The starting design was a nanobody (VHH) modelled against a polymerase nucleotidyl transferase domain-containing protein from Alphaproteobacteria. Every structure and every verdict on binding here came from computation rather than experiment.

Starting design: EVQLVESGGGLVQPGGSLRLSCAASGFTFSDYLMAWYRQAPGKGRELVAGISEDGITYYADSVKGRFTISRDNAKNTLYLQMNSLRPEDTAVYYCAAFTLGGEPGGSFKNYWGQGTLVTVSS

Target: MEKDAVIAKLREHEGELRAAGVQALSLFGSVARGDANEQSDVDVVVQLDDDVMGRGFDYFGSLAALKEKLEFILGKPVDIVSEPIHKPRLAKEIAKDRTLAF

Co-folded model of the target and the binder:
Amino acid sequence: MEKDAVIAKLREHEGELRAAGVQALSLFGSVARGDANEQSDVDVVVQLDDDVMGRGFDYFGSLAALKEKLEFILGKPVDIVSEPIHKPRLAKEIAKDRTLAF
Amino acid sequence: EVQLVESGGGLVQPGGSLRLSCAASGFTFSDYLMAWYRQAPGKGRELVAGISEDGITYYADSVKGRFTISRDNAKNTLYLQMNSLRPEDTAVYYCAAFTLGGEPGGSFKNYWGQGTLVTVSS
């Protein structure tokens, strides 16, 4: 799935994703660079609502549910990174090709 | 291959006790936050109890004082001791493992068991 098609699909479901606690969603990795193939995962960075972030242990359950929802929407495996990104190497890698979906 | 296998569910009368176990394999157990979730018929899945890598625990208000989560990292096993059981505790109980990838590669990882049924009924 091409970058613009992925973004269009995500924006089509923006209301549902915002209701699930997503404030912002960006692509990175091979889809964002434009060099993905049919076997590529879709890599996303998400900013979640403070309410979701403050749920403690239930925060991880919320991430699991979001991953499943995104995989259903996109029809492909999805890898999620949640902000804030505390690991400098990961943050640097994401910044190389990060592309805002909404 | 990652596996989480729950056991210990069954039928119990109100006021009774059960102990659930979750045997884990295929990942470094001590690096994962572990949790018990439950799903009653017609309801969403809810967090029951969690335990961090370092042993810090969390309990939903509905189970505080009645349930105890614990982990044995040497045996790769998660436990849930359930006392003073009530009909509203009836649900399928799921073992879950979560991490933010720890070190480099910090993608969210999650694994789920297939569940064990707990029925609390007269």

Numbering runs sequentially along each chain, not by an antibody scheme. The nanobody sat against a largely helical patch, using all three of its variable loops, the CDRs. Its L33 in CDR1, framework L47, and S52 and Y58 in CDR2 gathered around target F57, while L33 and the CDR3 residues F98, L100 and F108 lay against target F60. Binder F108 also reached target L63 and A64 and shared a backbone-to-backbone hydrogen bond with target I80, in a strand. The backbone of binder G101 hydrogen-bonded to target K87. Each step mutated the template, meaning the best design so far.

The first step was F98->M in CDR3, and given this mutation, the model expected diminished binding. The phenylalanine had rested on target F60, whereas the methionine variant could not be placed with confidence. A flexible chain may have been a poor substitute for a flat ring against another aromatic. The starting design remained the template.

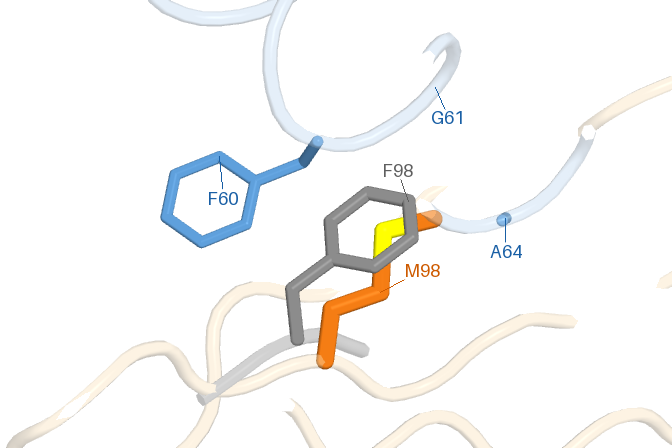
F98->M is shown with the old side chain in gray, the new one in orange, and target F60, G61 and A64 in blue. Throughout, dashed lines are the polar contacts of just the one model drawn; the text follows the consensus of the predictions, so the two can differ.

The CDR3 pair L100->F/P104->Y rendered the nanobody a more potent binder in the prediction. L100 had met only target F60, but the larger F100 spread across target Y59, F60 and L63. P104 had lacked a steady partner, and Y104 lay against target L90 and E93. Both rings plausibly buried more surface, though this step could not divide the credit. The double mutant became the template.

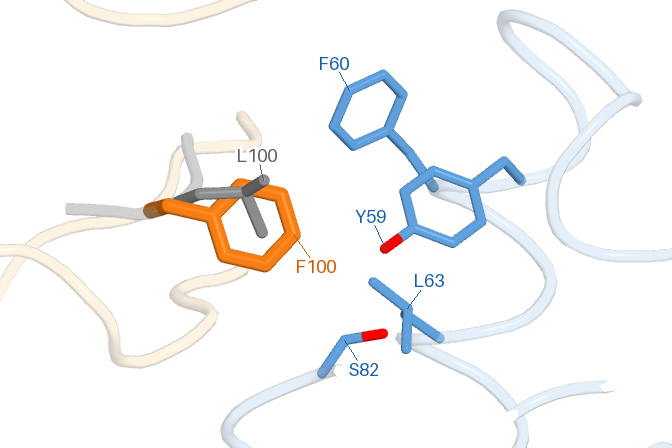
L100->F is shown with target Y59, F60, L63 and S82.

With F98->W in CDR3, predicted binding weakened sharply. In place of the contact between F98 and target F60, there was no reliable pose to inspect. Tryptophan is aromatic but bulkier, so taken with the methionine result, this suggested that size and shape mattered here as well as hydrophobicity. F98 was kept.

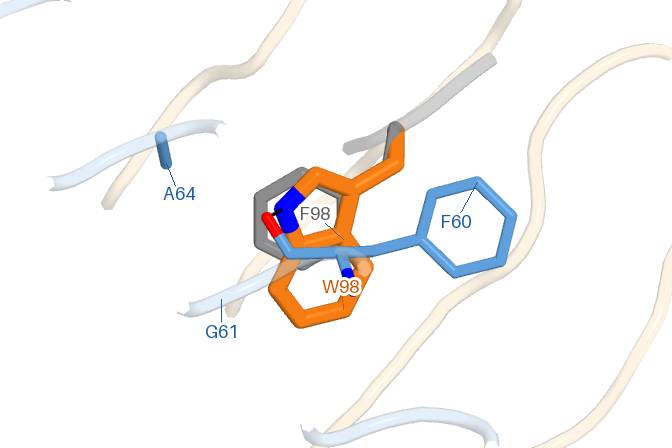
F98->W is shown with target F60, G61 and A64.

Given S52->N in CDR2, the model expected poorer binding. In this template serine only grazed target F57, and the larger asparagine did the same. Elsewhere, binder Y104 lost its contact with target E93. These small shifts did not clearly explain the decline, and serine stayed.

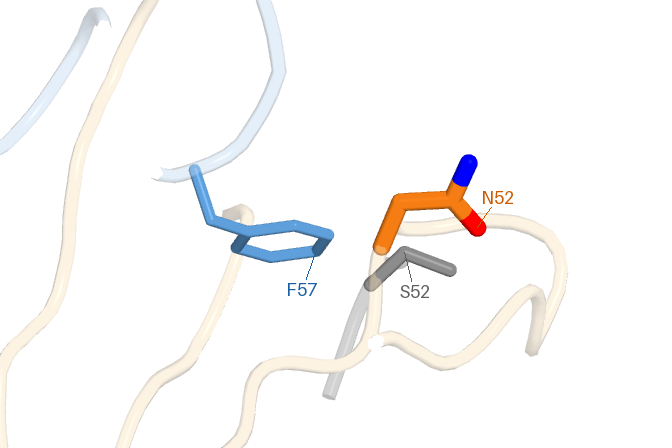
S52->N is shown beside target F57.

F100->P/N110->P, both in CDR3, left the nanobody far less potent in modelled binding. F100 had covered target Y59, F60 and L63, and N110 had leaned on target A64 and K67, but the variant found no convincing placement. Proline restricts the backbone and removes its amide hydrogen, so the loop may have lost its shape along with those contacts. Neither mutation could be blamed alone, and both were dropped.

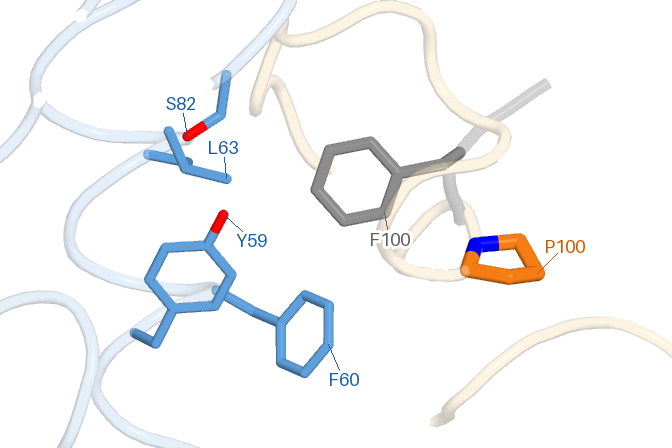
F100->P is shown with target Y59, F60, L63 and S82, with the variant laid onto the template's pose.

With G105->D in CDR3, predicted binding held about steady. Glycine had brushed target K87, and aspartate made no lasting contact, despite carrying a charge that could pair with lysine. Binder Y104 also came away from target L90 and E93, which suggested that those contacts contributed little. The template was unchanged.

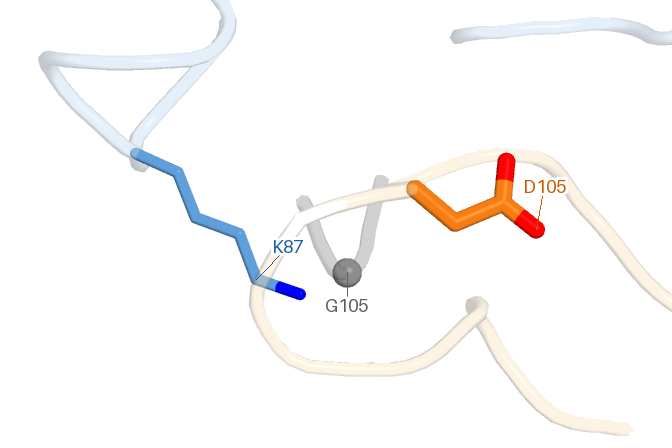
G105->D is shown beside target K87.

Given F98->Y/F108->P in CDR3, the model expected greatly diminished binding. F98 had lain on target F60, while F108 had touched target F60, L63, A64 and I80 and bonded to the I80 backbone. The variant's pose was uncertain. Tyrosine added a hydroxyl near a hydrophobic contact, and proline removed an aromatic ring and could have disturbed the backbone pairing. Either or both might have been responsible, and neither was retained.

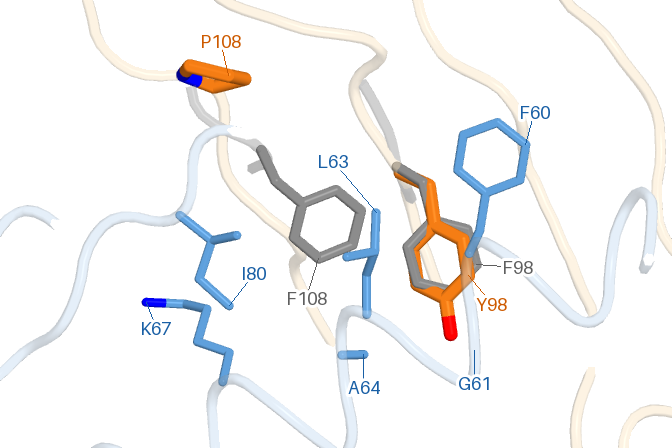
F98->Y/F108->P is shown with target F60, G61, L63, A64, K67 and I80, with the variant laid onto the template's pose.

Y104->H in CDR3 made the nanobody neither clearly more nor less potent in predicted binding. Tyrosine had rested against target L90 and E93, whereas the smaller histidine only skimmed L90. For a second time these contacts faded at little apparent cost, suggesting a forgiving part of the interface. The template kept Y104.

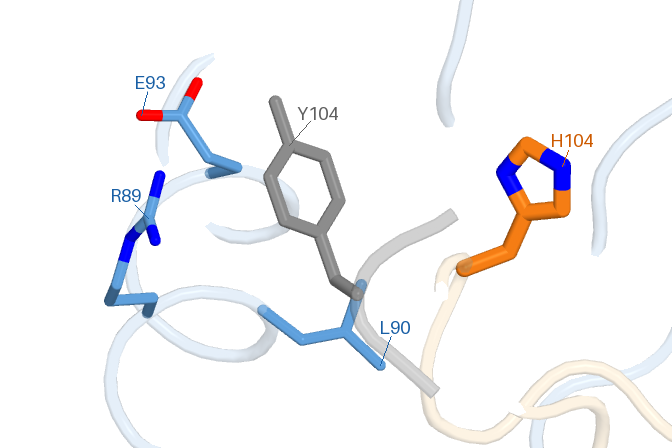
Y104->H is shown with target R89, L90 and E93.

With I56->V/F98->L, in CDR2 and CDR3 respectively, modelled binding fell steeply. Binder I56 had made only glancing contact with target F57, and F98 had sat against target F60. The variant gave no trustworthy pose. The earlier single mutations made loss of the ring at 98 the likelier cause, although a cost from shortening residue 56 could not be excluded. The pair was discarded.

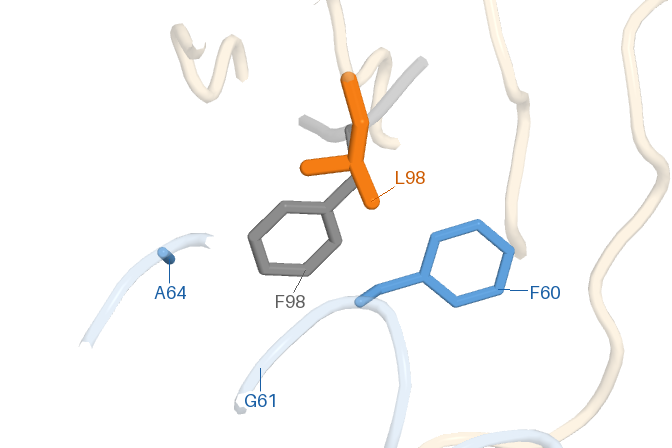
F98->L is shown with target F60, G61 and A64.

Given S107->I in CDR3, the model expected greatly improved binding. Serine had lightly touched D79, I80 and V81 along the target strand, and isoleucine settled against D79. Branching at the beta carbon favors an extended backbone, so besides adding packing surface, isoleucine may have steadied the neighboring hydrogen bond between binder F108 and target I80. The new contact alone did not obviously account for so large a gain. This variant became the template.

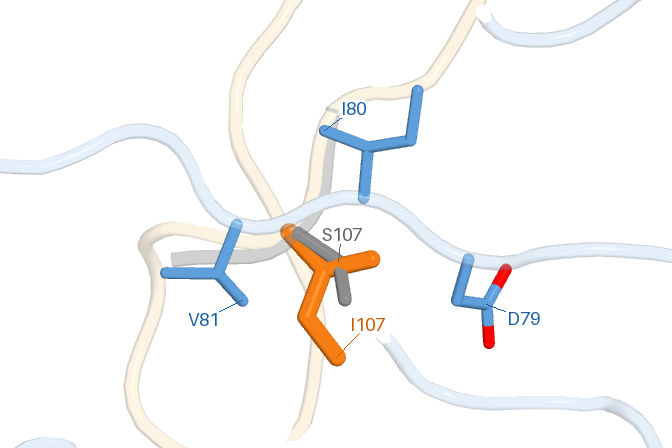
S107->I is shown with target D79, I80 and V81.

Y58->E in CDR2 rendered the nanobody more potent in computed binding. Tyrosine had lain against target F57, and glutamate preserved that packing while adding a hydrogen bond to the F57 backbone. A carboxylate is a good acceptor for a backbone amide exposed near the start of a helix, which may have helped. Binder framework Y37 also gained contact with target G61, while binder N110 let go of target K67, so the benefit may not have been purely local. E58 was carried forward.

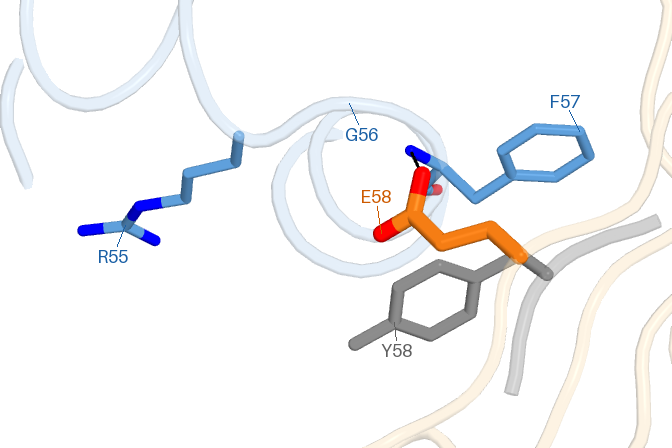
Y58->E is shown with target R55, G56 and F57.

With F100->V in CDR3, predicted binding became much weaker. The ring had pressed against target F60 and L63, but valine held no consistent contact, and binder Y104 lost target E93 as well. Valine is hydrophobic but was probably too short to reach the helix, which both leucine and phenylalanine had done. F100 stayed.

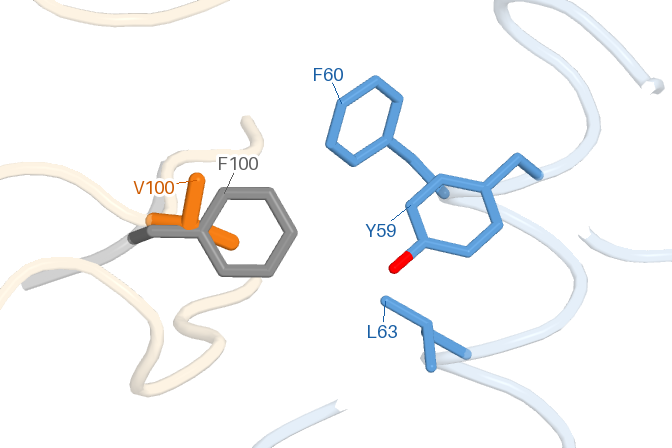
F100->V is shown with target Y59, F60 and L63.

Given G50->M in CDR2, the model expected essentially unaltered binding. Glycine had scarcely reached target F57, and methionine packed against it. In the binder framework, Y37 gained target D58 and A60 gained target F57. However, binder L33 lost its contact with target F57, and binder E58 lost its hydrogen bond to that residue. Gains and losses seemed to cancel, and the template kept glycine.

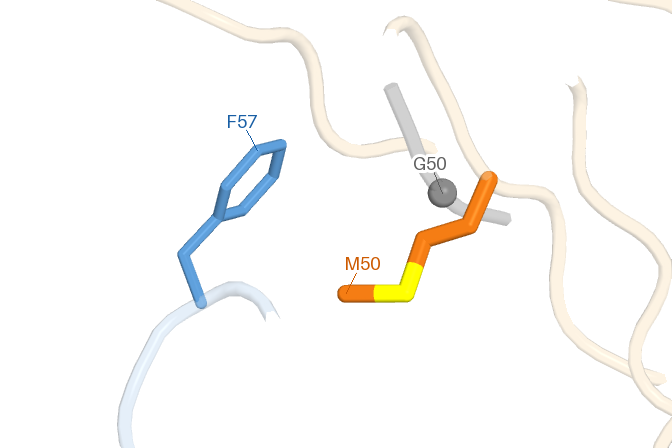
G50->M is shown beside target F57.

G50->N, at the same CDR2 position, left the nanobody about equally potent in predicted binding. Asparagine, like glycine, merely brushed target F57. The gains at binder Y37 and A60 and the losses at L33 and E58 recurred, and binder framework W112 also parted from target A64. The surroundings of target F57 appeared able to rearrange without much net effect. The mutation was not adopted.

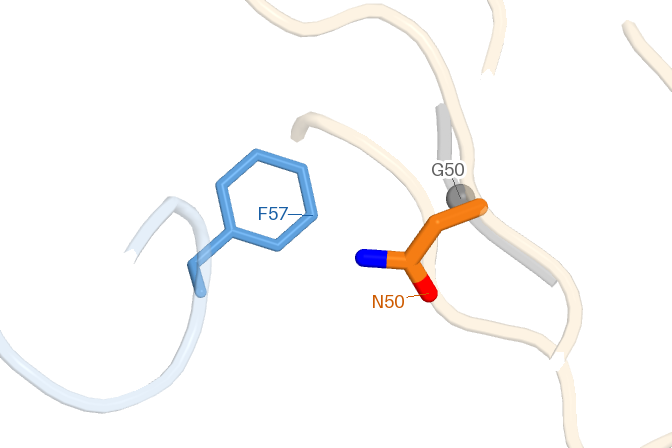
G50->N is shown beside target F57.

With F108->V in CDR3, modelled binding weakened severely. Phenylalanine had bridged F60, L63 and A64 on the target helix and I80 on the strand, and the valine variant could not be positioned reliably. Valine can still make ordinary backbone hydrogen bonds, so the result pointed to a need for the large side chain itself. F108 was retained.

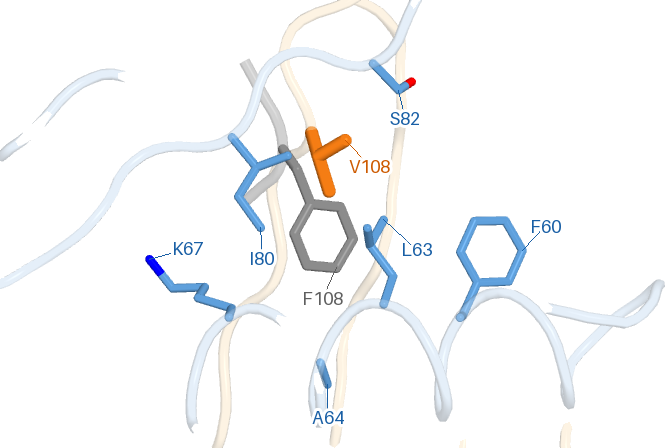
F108->V is shown with target F60, L63, A64, K67, I80 and S82.

Given L33->M in CDR1, the model expected much the same binding. Methionine touched target F57 and F60 just as leucine had, consistent with an exchange between hydrophobic side chains of similar size. Binder E58 also came close to the like charge of target D58, with no evident net penalty. The template kept leucine.

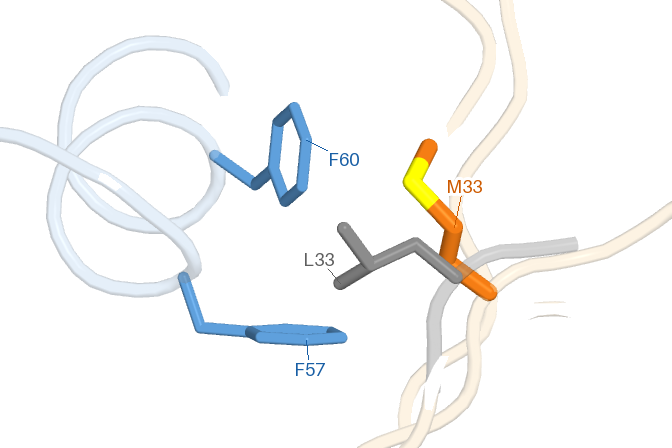
L33->M is shown with target F57 and F60.

The best design overall carried Y58->E/L100->F/P104->Y/S107->I, and it was predicted to bind far better than the start, with a confidently modelled interface.

Final design: EVQLVESGGGLVQPGGSLRLSCAASGFTFSDYLMAWYRQAPGKGRELVAGISEDGITEYADSVKGRFTISRDNAKNTLYLQMNSLRPEDTAVYYCAAFTFGGEYGGIFKNYWGQGTLVTVSS

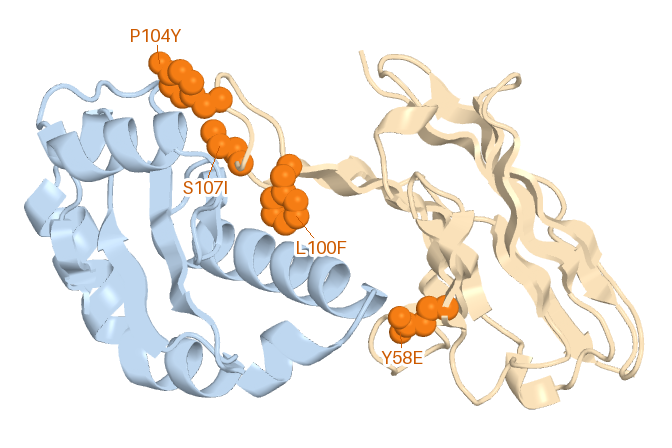
The whole final complex is shown with the target in pale blue, the binder in pale orange, and the side chains that differ from the start as orange spheres.

Against this target, the predictions favored a cluster of CDR3 phenylalanines, at binder positions 98, 100 and 108, around target F60 and its helix. Position 98 accepted neither methionine nor tryptophan, and positions 100 and 108 appeared to need more reach than valine offered. Beside the target strand, isoleucine was strongly preferred to serine at binder 107, next to the backbone hydrogen bond from F108 to target I80.

Around target F57, the predictions favored glutamate over tyrosine at binder 58 and serine over asparagine at 52, with either leucine or methionine serving at 33. The framework completed the final interface: Y37 hydrogen-bonded to target D58 and the backbone of target G61, R45 formed a salt bridge with target E68, L47 lay against target F57 and D58, and W112 met target A64. No step mutated those framework residues, so their importance remained untested.

Binder positions 50, 104 and 105 tolerated the single mutations tried, and contacts came and went there with little change in expected binding. What the predictions disfavored most was disturbing the aromatic cluster, whether by shrinking its rings, enlarging the one at 98 or, on the less direct evidence of paired mutations, placing prolines within it.